Engineer: The target is thioredoxin from a Thorarchaeota archaeon, and the binder is a 65-residue minibinder.

Target sequence: MVRDVSPEELEDTVKNTRVVLVDCWAAWCSPCRALAPIFEGLEAKYADNKNVAFLKLDVDKYRAFAMEKEITAIPCVLVYHNGKPATIKIYNRFKQGYDTSDQLVGLRDAEDYEAVIKQLLEEQST

Starting binder sequence: GPEIEALYGFLFSLAIQALESGNTEKAERIKRKLEEYLEQAPPEYREDFKKFVDEVIALLDEAEQ

Here is the predicted structure of the unmutated complex.
Amino acid sequence: MVRDVSPEELEDTVKNTRVVLVDCWAAWCSPCRALAPIFEGLEAKYADNKNVAFLKLDVDKYRAFAMEKEITAIPCVLVYHNGKPATIKIYNRFKQGYDTSDQLVGLRDAEDYEAVIKQLLEEQST
Amino acid sequence: GPEIEALYGFLFSLAIQALESGNTEKAERIKRKLEEYLEQAPPEYREDFKKFVDEVIALLDEAEQ
Repeated sequence: MVRDVSPEELEDTVKNTRVVLVDCWAAWCSPCRALAPIFEGLEAKYADNKNVAFLKLDVDKYRAFAMEKEITAIPCVLVYHNGKPATIKIYNRFKQGYDTSDQLVGLRDAEDYEAVIKQLLEEQST
Repeated sequence: GPEIEALYGFLFSLAIQALESGNTEKAERIKRKLEEYLEQAPPEYREDFKKFVDEVIALLDEAEQ
């Protein structure tokens, strides 16, 4: 099951795991409930891969963390790579270019998260 | 509904925390998000949401003094 973590526990996991995805949620957020089973399915799929971890964090409980990360829309998935916020390049066909961020905002399909995981696992550590 | 009220209260709290930590640029960005939601808010919430926005504006003005 995806662990519900404090910011300190999140930091410990980020320090020790190559790729970490964090489901930032709140109890009052209906779309966040739809993301939960997607994350559970992804965790199960990557259970054999110790280089990937899936966490969740209640932003209503940890508002100082939410303020520091500027989480102003949920659900929001934070992505960490090699102990740091990731740089994620997502092709945007409307722009015919890439958006870059360490956050995936809004409810997305499992394939969107998997594309990010695969991209980051292919990158060399710097 | 209760979800939009909760979202607004959450964002208001984040703006206040940014101001308390001295990060007026972040508070300004969060305030702009509150303004976006105010423009889209159902009529029955607009007066209450506007009060939150006005309070953040007043605090930002005081921080700039």

Where does the binder sit?

Analyst: The site includes target loop residues Trp28, Cys29, Val59, Asp60 and Glu70 through Ala73, with helical residues Ser30, Pro31, Arg63, Ala64 and Ala66 through Glu68. All structures and outcomes here are computed predictions, untested by experiment. Each binder mutant is made from and compared with the best design so far, called the reference.

Engineer: Binder Gly9 grazes target Arg63, and Tyr37 grazes target Thr72 and Ala73. What is the expected effect of Gly9Glu with Tyr37Leu?

Analyst: They are expected to enhance binding, and this mutant becomes the reference. Glu9 forms a salt bridge with target Arg63, while Leu37 makes no lasting contact. The new charge pair may outweigh repulsion from nearby target Asp60, though neither mutation is tested alone.

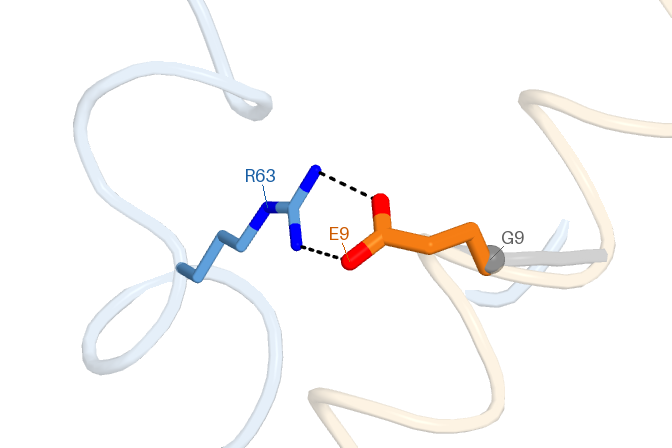
Gly9Glu beside target Arg63, with the old residue gray, the new one orange and the target blue. The close-ups each come from a single predicted structure, whose polar contacts are dashed; the discussion ignores those that don't recur across predictions.

Engineer: Binder Phe10 lies against target Trp28, Val59, Asp60, Arg63 and Ala66, and Leu11 against Thr72. Binder Lys26 touches target Met67 and Glu70 and hydrogen-bonds to the backbone of Met67 and Glu68. Would a Phe10Leu, Leu11Met, Lys26His mutant bind less well than the reference?

Analyst: Yes, far less well in the prediction, with no reliable placement on the target. Leucine may underfill the ring's space, and histidine lacks lysine's reach, but the effects can't be separated.

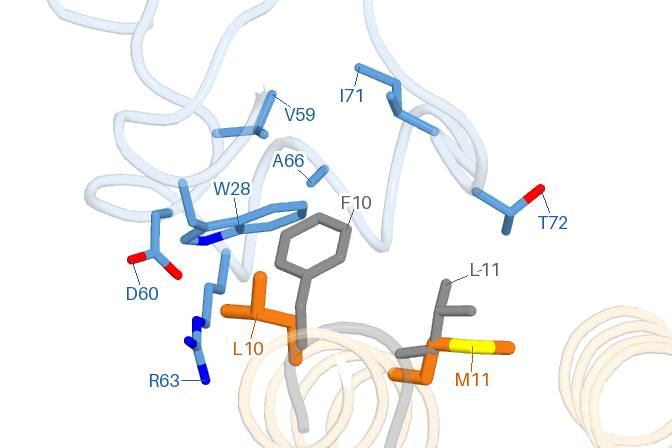
Phe10Leu and Leu11Met laid onto the reference pose, near target Trp28, Val59, Arg63 and Thr72.

Engineer: Binder Ala6, like Phe10, rests on target Trp28. After Ala6Val and Phe10Tyr, does binding go down?

Analyst: Yes, predicted binding drops sharply, and the pose is uncertain. Tyrosine's hydroxyl may be hard to accommodate, or the branched valine may suit the helix poorly.

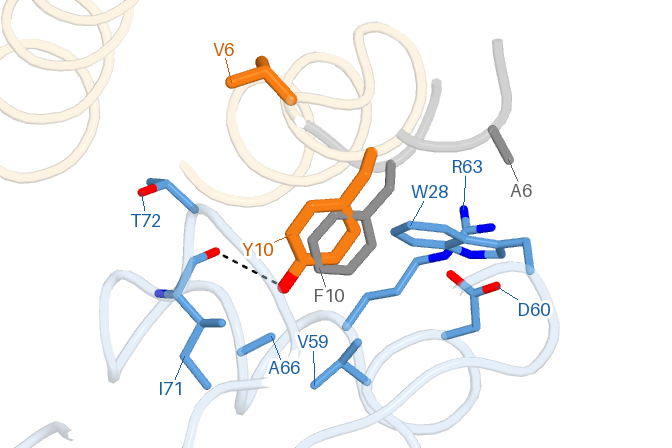
Phe10Tyr and Ala6Val near target Trp28, Val59, Arg63 and Ala66.

Engineer: Binder Glu3 hydrogen-bonds to target Ser30 and, like Leu7, touches target Trp28. Binder Leu14 meets target Arg63, Ala66 and Met67. What should Glu3Met, Leu7Phe and Leu14Asn do?

Analyst: They are expected to diminish binding greatly. No dependable pose emerges. Plausibly, methionine can't replace glutamate's hydrogen bonds, and asparagine is too polar for leucine's patch.

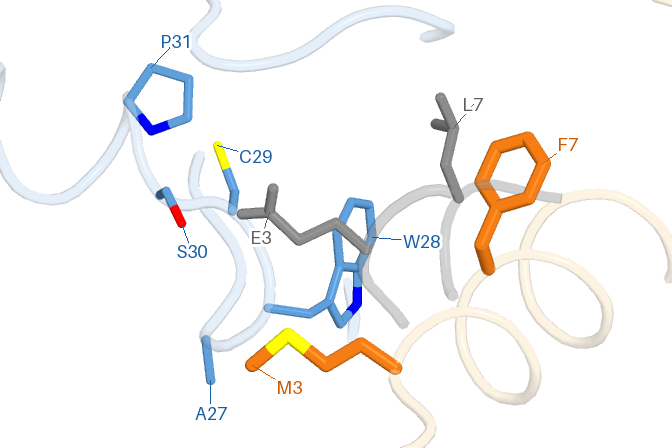
Glu3Met and Leu7Phe laid onto the reference pose, near target Trp28, Cys29 and Ser30.

Engineer: Binder Arg29 lies along target Glu70 in a salt bridge, and Ile30 just brushes target Thr72. Would the Arg29Leu, Ile30Leu mutant bind less well?

Analyst: Yes, it is predicted to bind much less well, and its contacts are unresolved. Losing the charge pair is a likely cause, though Ile30Leu may contribute.

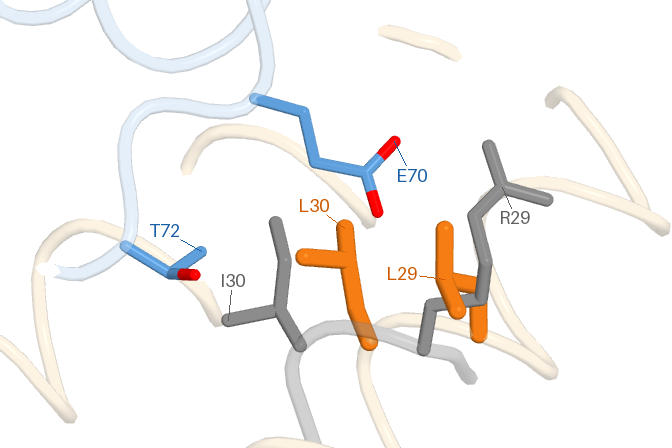
Arg29Leu and Ile30Leu laid onto the reference pose, beside target Glu70 and Thr72.

Engineer: Binder Ala6 and Leu7 both contact target Trp28. Does binding fall after Ala6His and Leu7Tyr?

Analyst: No, predicted binding rises instead, and both mutations join the reference. Both rings lie against target Trp28, and Tyr7 adds a hydrogen bond to the backbone of target Thr72. Aromatic packing and that polar anchor may each help.

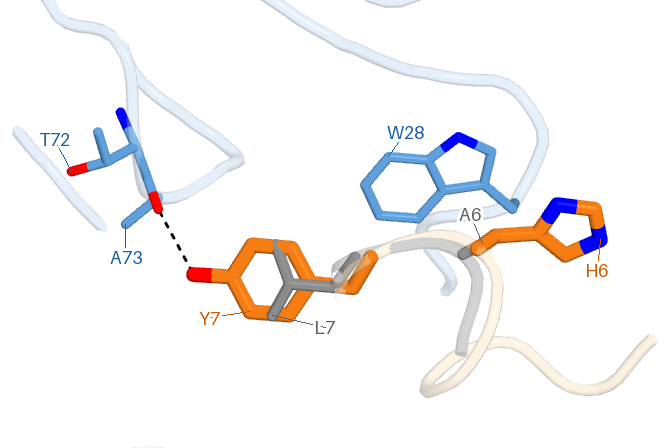
Leu7Tyr and Ala6His with target Trp28, Thr72 and Ala73.

Engineer: Binder Glu3 now touches target Trp28 and Cys29 while bonding to Ser30's backbone and side chain. Glu9 pairs with target Arg63, and Leu14 covers target Arg63, Ala66 and Met67. What is expected from Glu3Asp, Glu9Asp and Leu14Met?

Analyst: Weaker binding is expected. Asp3 keeps only the bond to target Ser30's side chain, Asp9 retains the salt bridge, and Met14 trades target Arg63 for Ile71. Aspartate's shorter reach at position 3 may be one cost, though it isn't tested alone.

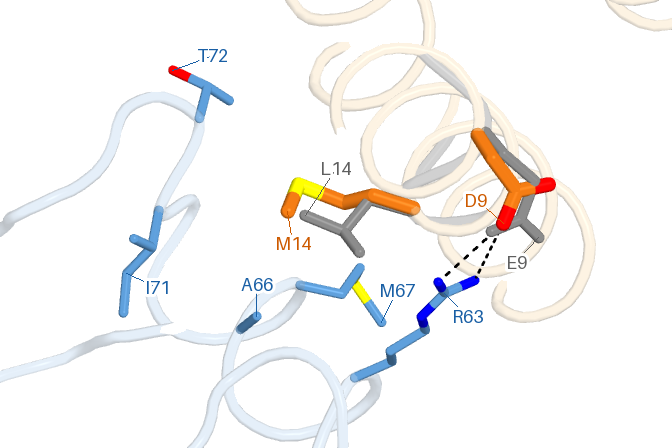
Leu14Met and Glu9Asp near target Arg63, Ala66, Met67 and Ile71.

Engineer: Binder Glu9 and Arg29 pair with target Arg63 and Glu70, respectively. Would Glu9Lys with Arg29Lys bind less well?

Analyst: Yes, less well, as modelled. Lys29 keeps the salt bridge without the packing, and Lys9 has no stable contact. Binder Gln17 gains packing with target Ala64, but Phe10 loses target Arg63 and Lys26 loses target Met67. A positive charge facing Arg63 probably contributes.

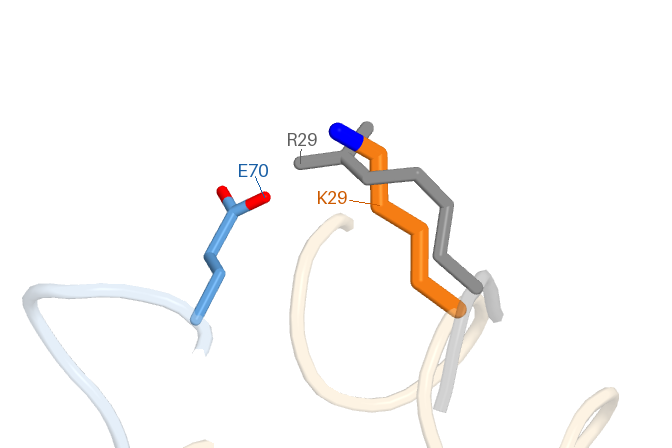
Arg29Lys beside target Glu70.

Engineer: Binder Tyr7 links target Trp28 and Thr72, Ala18 touches target Met67, and Lys33 skims target Thr72. Does binding go down after Tyr7Asn, Ala18Leu and Lys33Arg?

Analyst: Yes, computed binding falls steeply, leaving no trustworthy pose. Asparagine is probably too short to span tyrosine's contacts, although the other mutations may also matter.

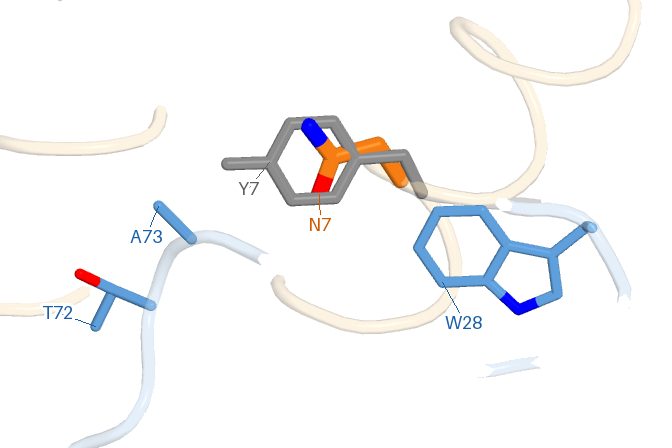
Tyr7Asn near target Trp28, Thr72 and Ala73.

Engineer: Binder Tyr7 bonds to the backbone of target Thr72, which Leu11 also touches. What effect should Tyr7Ile and Leu11Tyr have?

Analyst: They are expected to weaken binding severely, and the binder can't be placed reliably. Isoleucine can't supply that hydrogen bond, and tyrosine at position 11 may crowd the target.

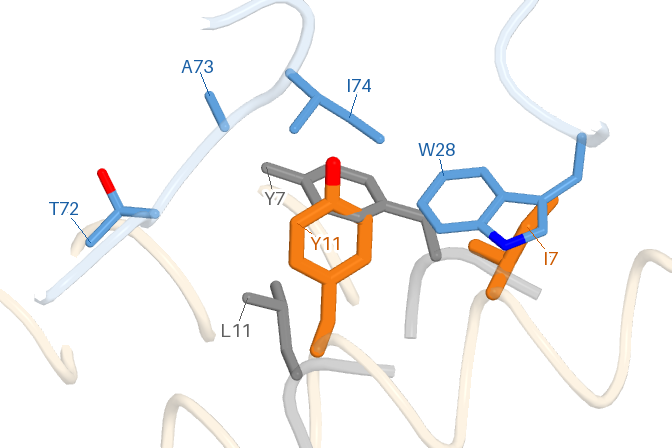
Leu11Tyr and Tyr7Ile near target Trp28, Thr72, Ala73 and Ile74.

Engineer: Binder His6, Tyr7 and Phe10 all meet target Trp28. Would a His6Phe, Tyr7Ile, Phe10Ser mutant bind less well?

Analyst: Yes, far less well by prediction, with no settled arrangement. Removing the rings at positions 7 and 10 likely strips away much of the packing around the tryptophan.

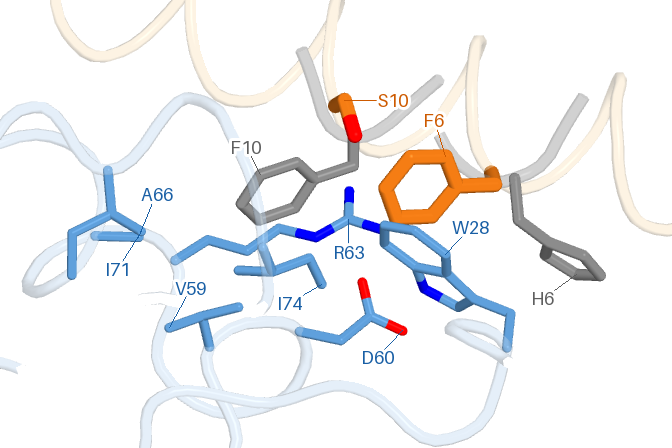
Phe10Ser and His6Phe laid onto the reference pose, near target Trp28, Val59 and Arg63.

Engineer: Binder Glu9 pairs with target Arg63. Gln17 touches target Arg63 and Met67 and bonds to Ala64's backbone, while binder Ser21 grazes Met67. After Glu9Gln, Gln17Glu and Ser21Asp, does binding drop?

Analyst: Yes, it drops in the prediction. Glu17 and Asp21 touch target Met67, but Arg63 loses its contacts with binder positions 9, 10 and 17 and its hydrogen bond to Ser13. The Ala64 bond also goes. A looser hold on Arg63 may explain the decline.

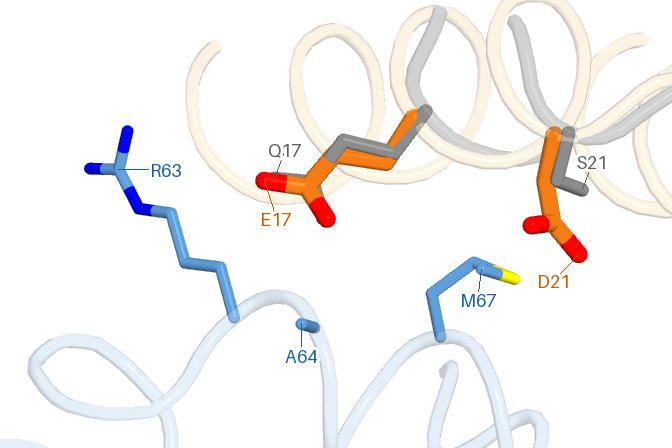
Gln17Glu and Ser21Asp with target Arg63, Ala64 and Met67.

Engineer: Binder His6 rests on target Trp28, and Arg29 pairs with target Glu70. What is the expected effect of His6Leu and Arg29Tyr?

Analyst: A large loss of binding is expected. The pose is too uncertain to read, but tyrosine can't form the salt bridge, and leucine offers the tryptophan no ring. Either could matter.

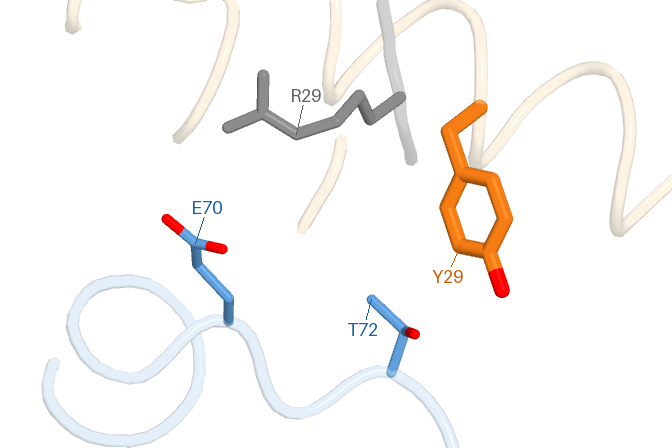
Arg29Tyr beside target Glu70 and Thr72.

Engineer: Glu9Tyr and Arg29Thr replace the binder's charged partners for target Arg63 and Glu70. Would that mutant bind less well?

Analyst: Yes, it is modelled to bind far less well. Each new residue only brushes the old partner. Binder Gln17 shifts its packing from target Met67 to Ala64. Binder Lys26 loses its bond to Met67's backbone but gains packing with target Glu68 and a salt bridge to Glu70. These adjustments apparently can't replace the original charge pairs.

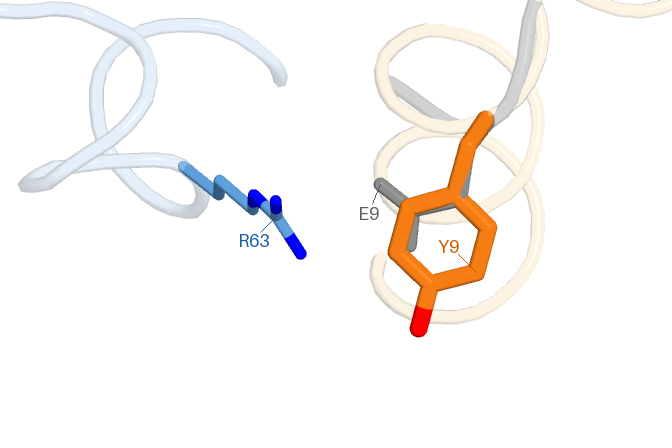
Glu9Tyr beside target Arg63.

Engineer: Binder Glu3 bonds to target Ser30, while Gln17 and Ala18 touch target Met67. Does binding decline with Glu3Tyr, Gln17Glu and Ala18Asn?

Analyst: Yes, predicted binding declines greatly, with no clear pose. Tyrosine may disrupt the serine bonds, and asparagine may be too polar beside the methionine.

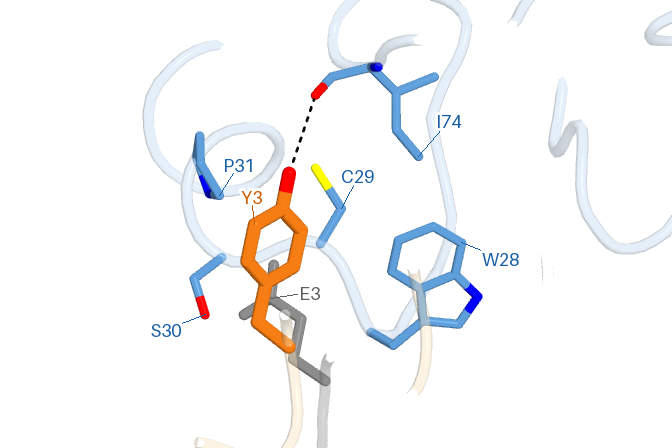
Glu3Tyr near target Trp28, Cys29, Ser30 and Pro31.

Engineer: Binder Glu3, Phe10 and Arg29 engage target Ser30, the Trp28 patch and Glu70, respectively. What should Glu3Gly, Phe10Asn and Arg29Asn do?

Analyst: They are expected to diminish binding heavily, and no placement is convincing. Hydrogen bonding, aromatic packing and a charge pair are probably lost together, so no single mutation takes the blame.

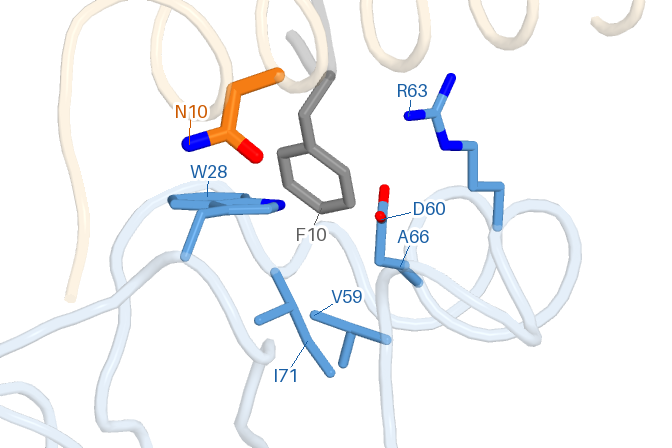
Phe10Asn laid onto the reference pose, near target Trp28, Val59, Arg63 and Ala66.

Engineer: Binder Leu14 contacts target Arg63, Ala66 and Met67, and Ala18 also meets Met67. Would Leu14Met with Ala18Val bind less well?

Analyst: No, about as well in the prediction, so the reference stays. Met14 exchanges target Arg63 for Ile71, and Val18 keeps Met67. Arg63 loses its links to binder Glu9 and Phe10 and its Ser13 hydrogen bond, but binder Gln17 bonds to its backbone. Target Glu70 gains a salt bridge from binder Lys26 and packing from Ile30. Gains and losses seem to cancel.

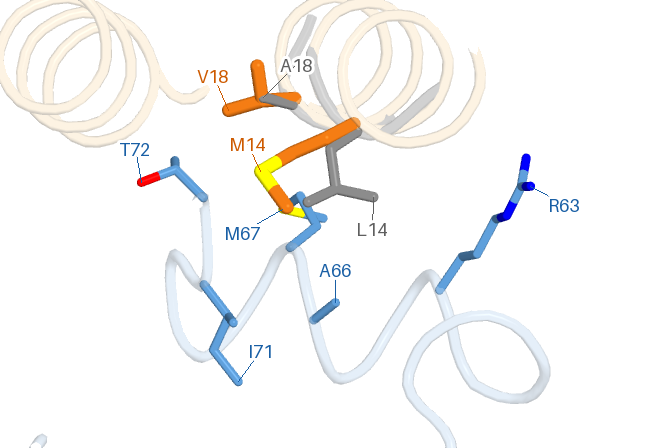
Leu14Met and Ala18Val near target Arg63, Ala66, Met67 and Ile71.

Engineer: Binder His6 touches target Trp28, and Phe10 spans target Trp28, Val59, Asp60, Arg63 and Ala66. After His6Gln and Phe10Ala, does binding go down?

Analyst: Yes, predicted binding falls far, without a dependable pose. Alanine probably leaves the ring's space empty, and glutamine may add to the loss.

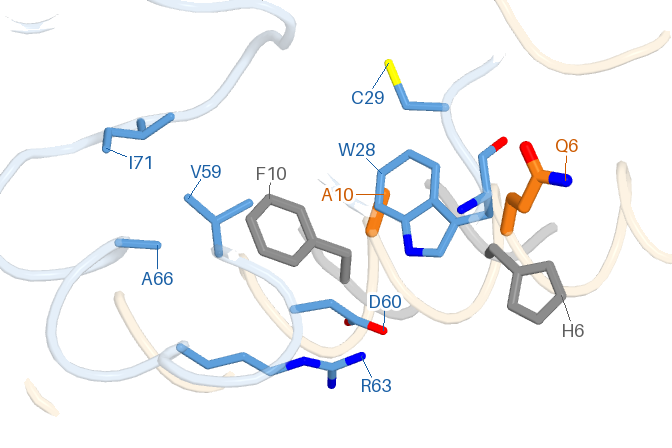
Phe10Ala and His6Gln laid onto the reference pose, near target Trp28, Val59 and Arg63.

Engineer: Binder Gln17 touches target Arg63 and Met67 and bonds to Ala64's backbone. Binder Leu37 and Gln40 have no persistent target contact. What is the expected effect of Gln17Leu, Leu37Val and Gln40Glu?

Analyst: They are expected to enhance binding, and all three join the reference. Leu17 keeps the packing without the hydrogen bond, while Val37 and Glu40 make no regular contact. Leucine may suit the methionine and the arginine's hydrocarbon stem, but the contacts alone don't explain the gain, and no mutation is isolated.

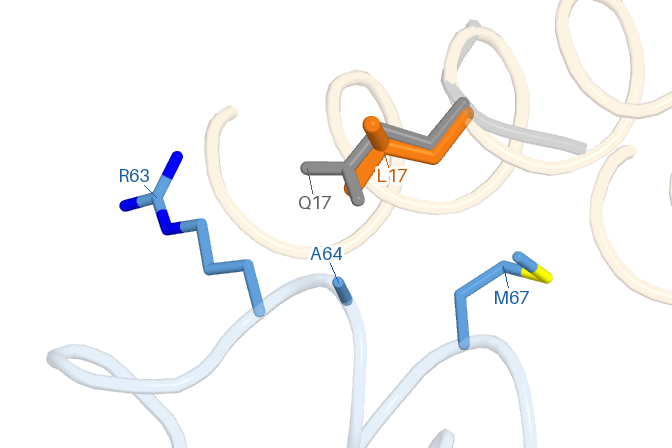
Gln17Leu with target Arg63, Ala64 and Met67.

Engineer: Which design is best overall?

Analyst: The one carrying Ala6His, Leu7Tyr, Gly9Glu, Gln17Leu, Tyr37Val and Gln40Glu. It is predicted to bind far better than the start, with a confidently modelled interface.

Final binder sequence: GPEIEHYYEFLFSLAILALESGNTEKAERIKRKLEEVLEEAPPEYREDFKKFVDEVIALLDEAEQ

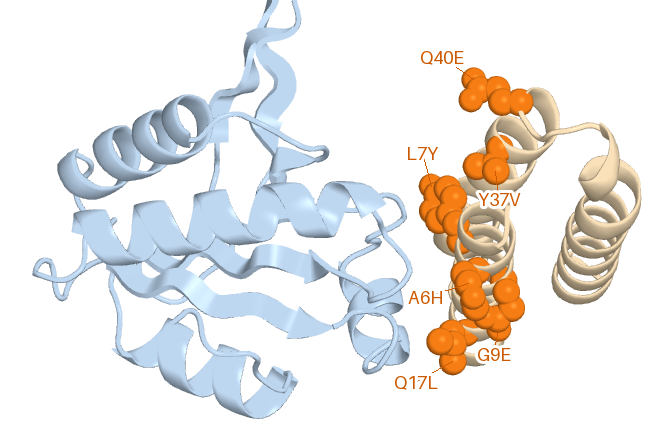
The final complex, with the target pale blue, the binder pale orange and side chains that differ from the start as orange spheres.

Engineer: What does this target want from a binder?

Analyst: The predictions favor rings around target Trp28, supplied by binder His6, Tyr7 and Phe10, with Tyr7 also bonding to target Thr72's backbone. They favor nonpolar Leu14, Leu17 and Ala18 around target Met67, and Leu11 against Thr72. The polar anchors are binder Glu3 for target Ser30, Glu9 and Ser13 for target Arg63, Lys26 for the backbone of target Met67 and Glu68, and Arg29 for target Glu70.

The predictions argue against replacing binder Glu3, Phe10 or Arg29, shrinking Tyr7, or removing the negative charge at position 9. Every mutant doing so fares worse, though each carries other mutations too.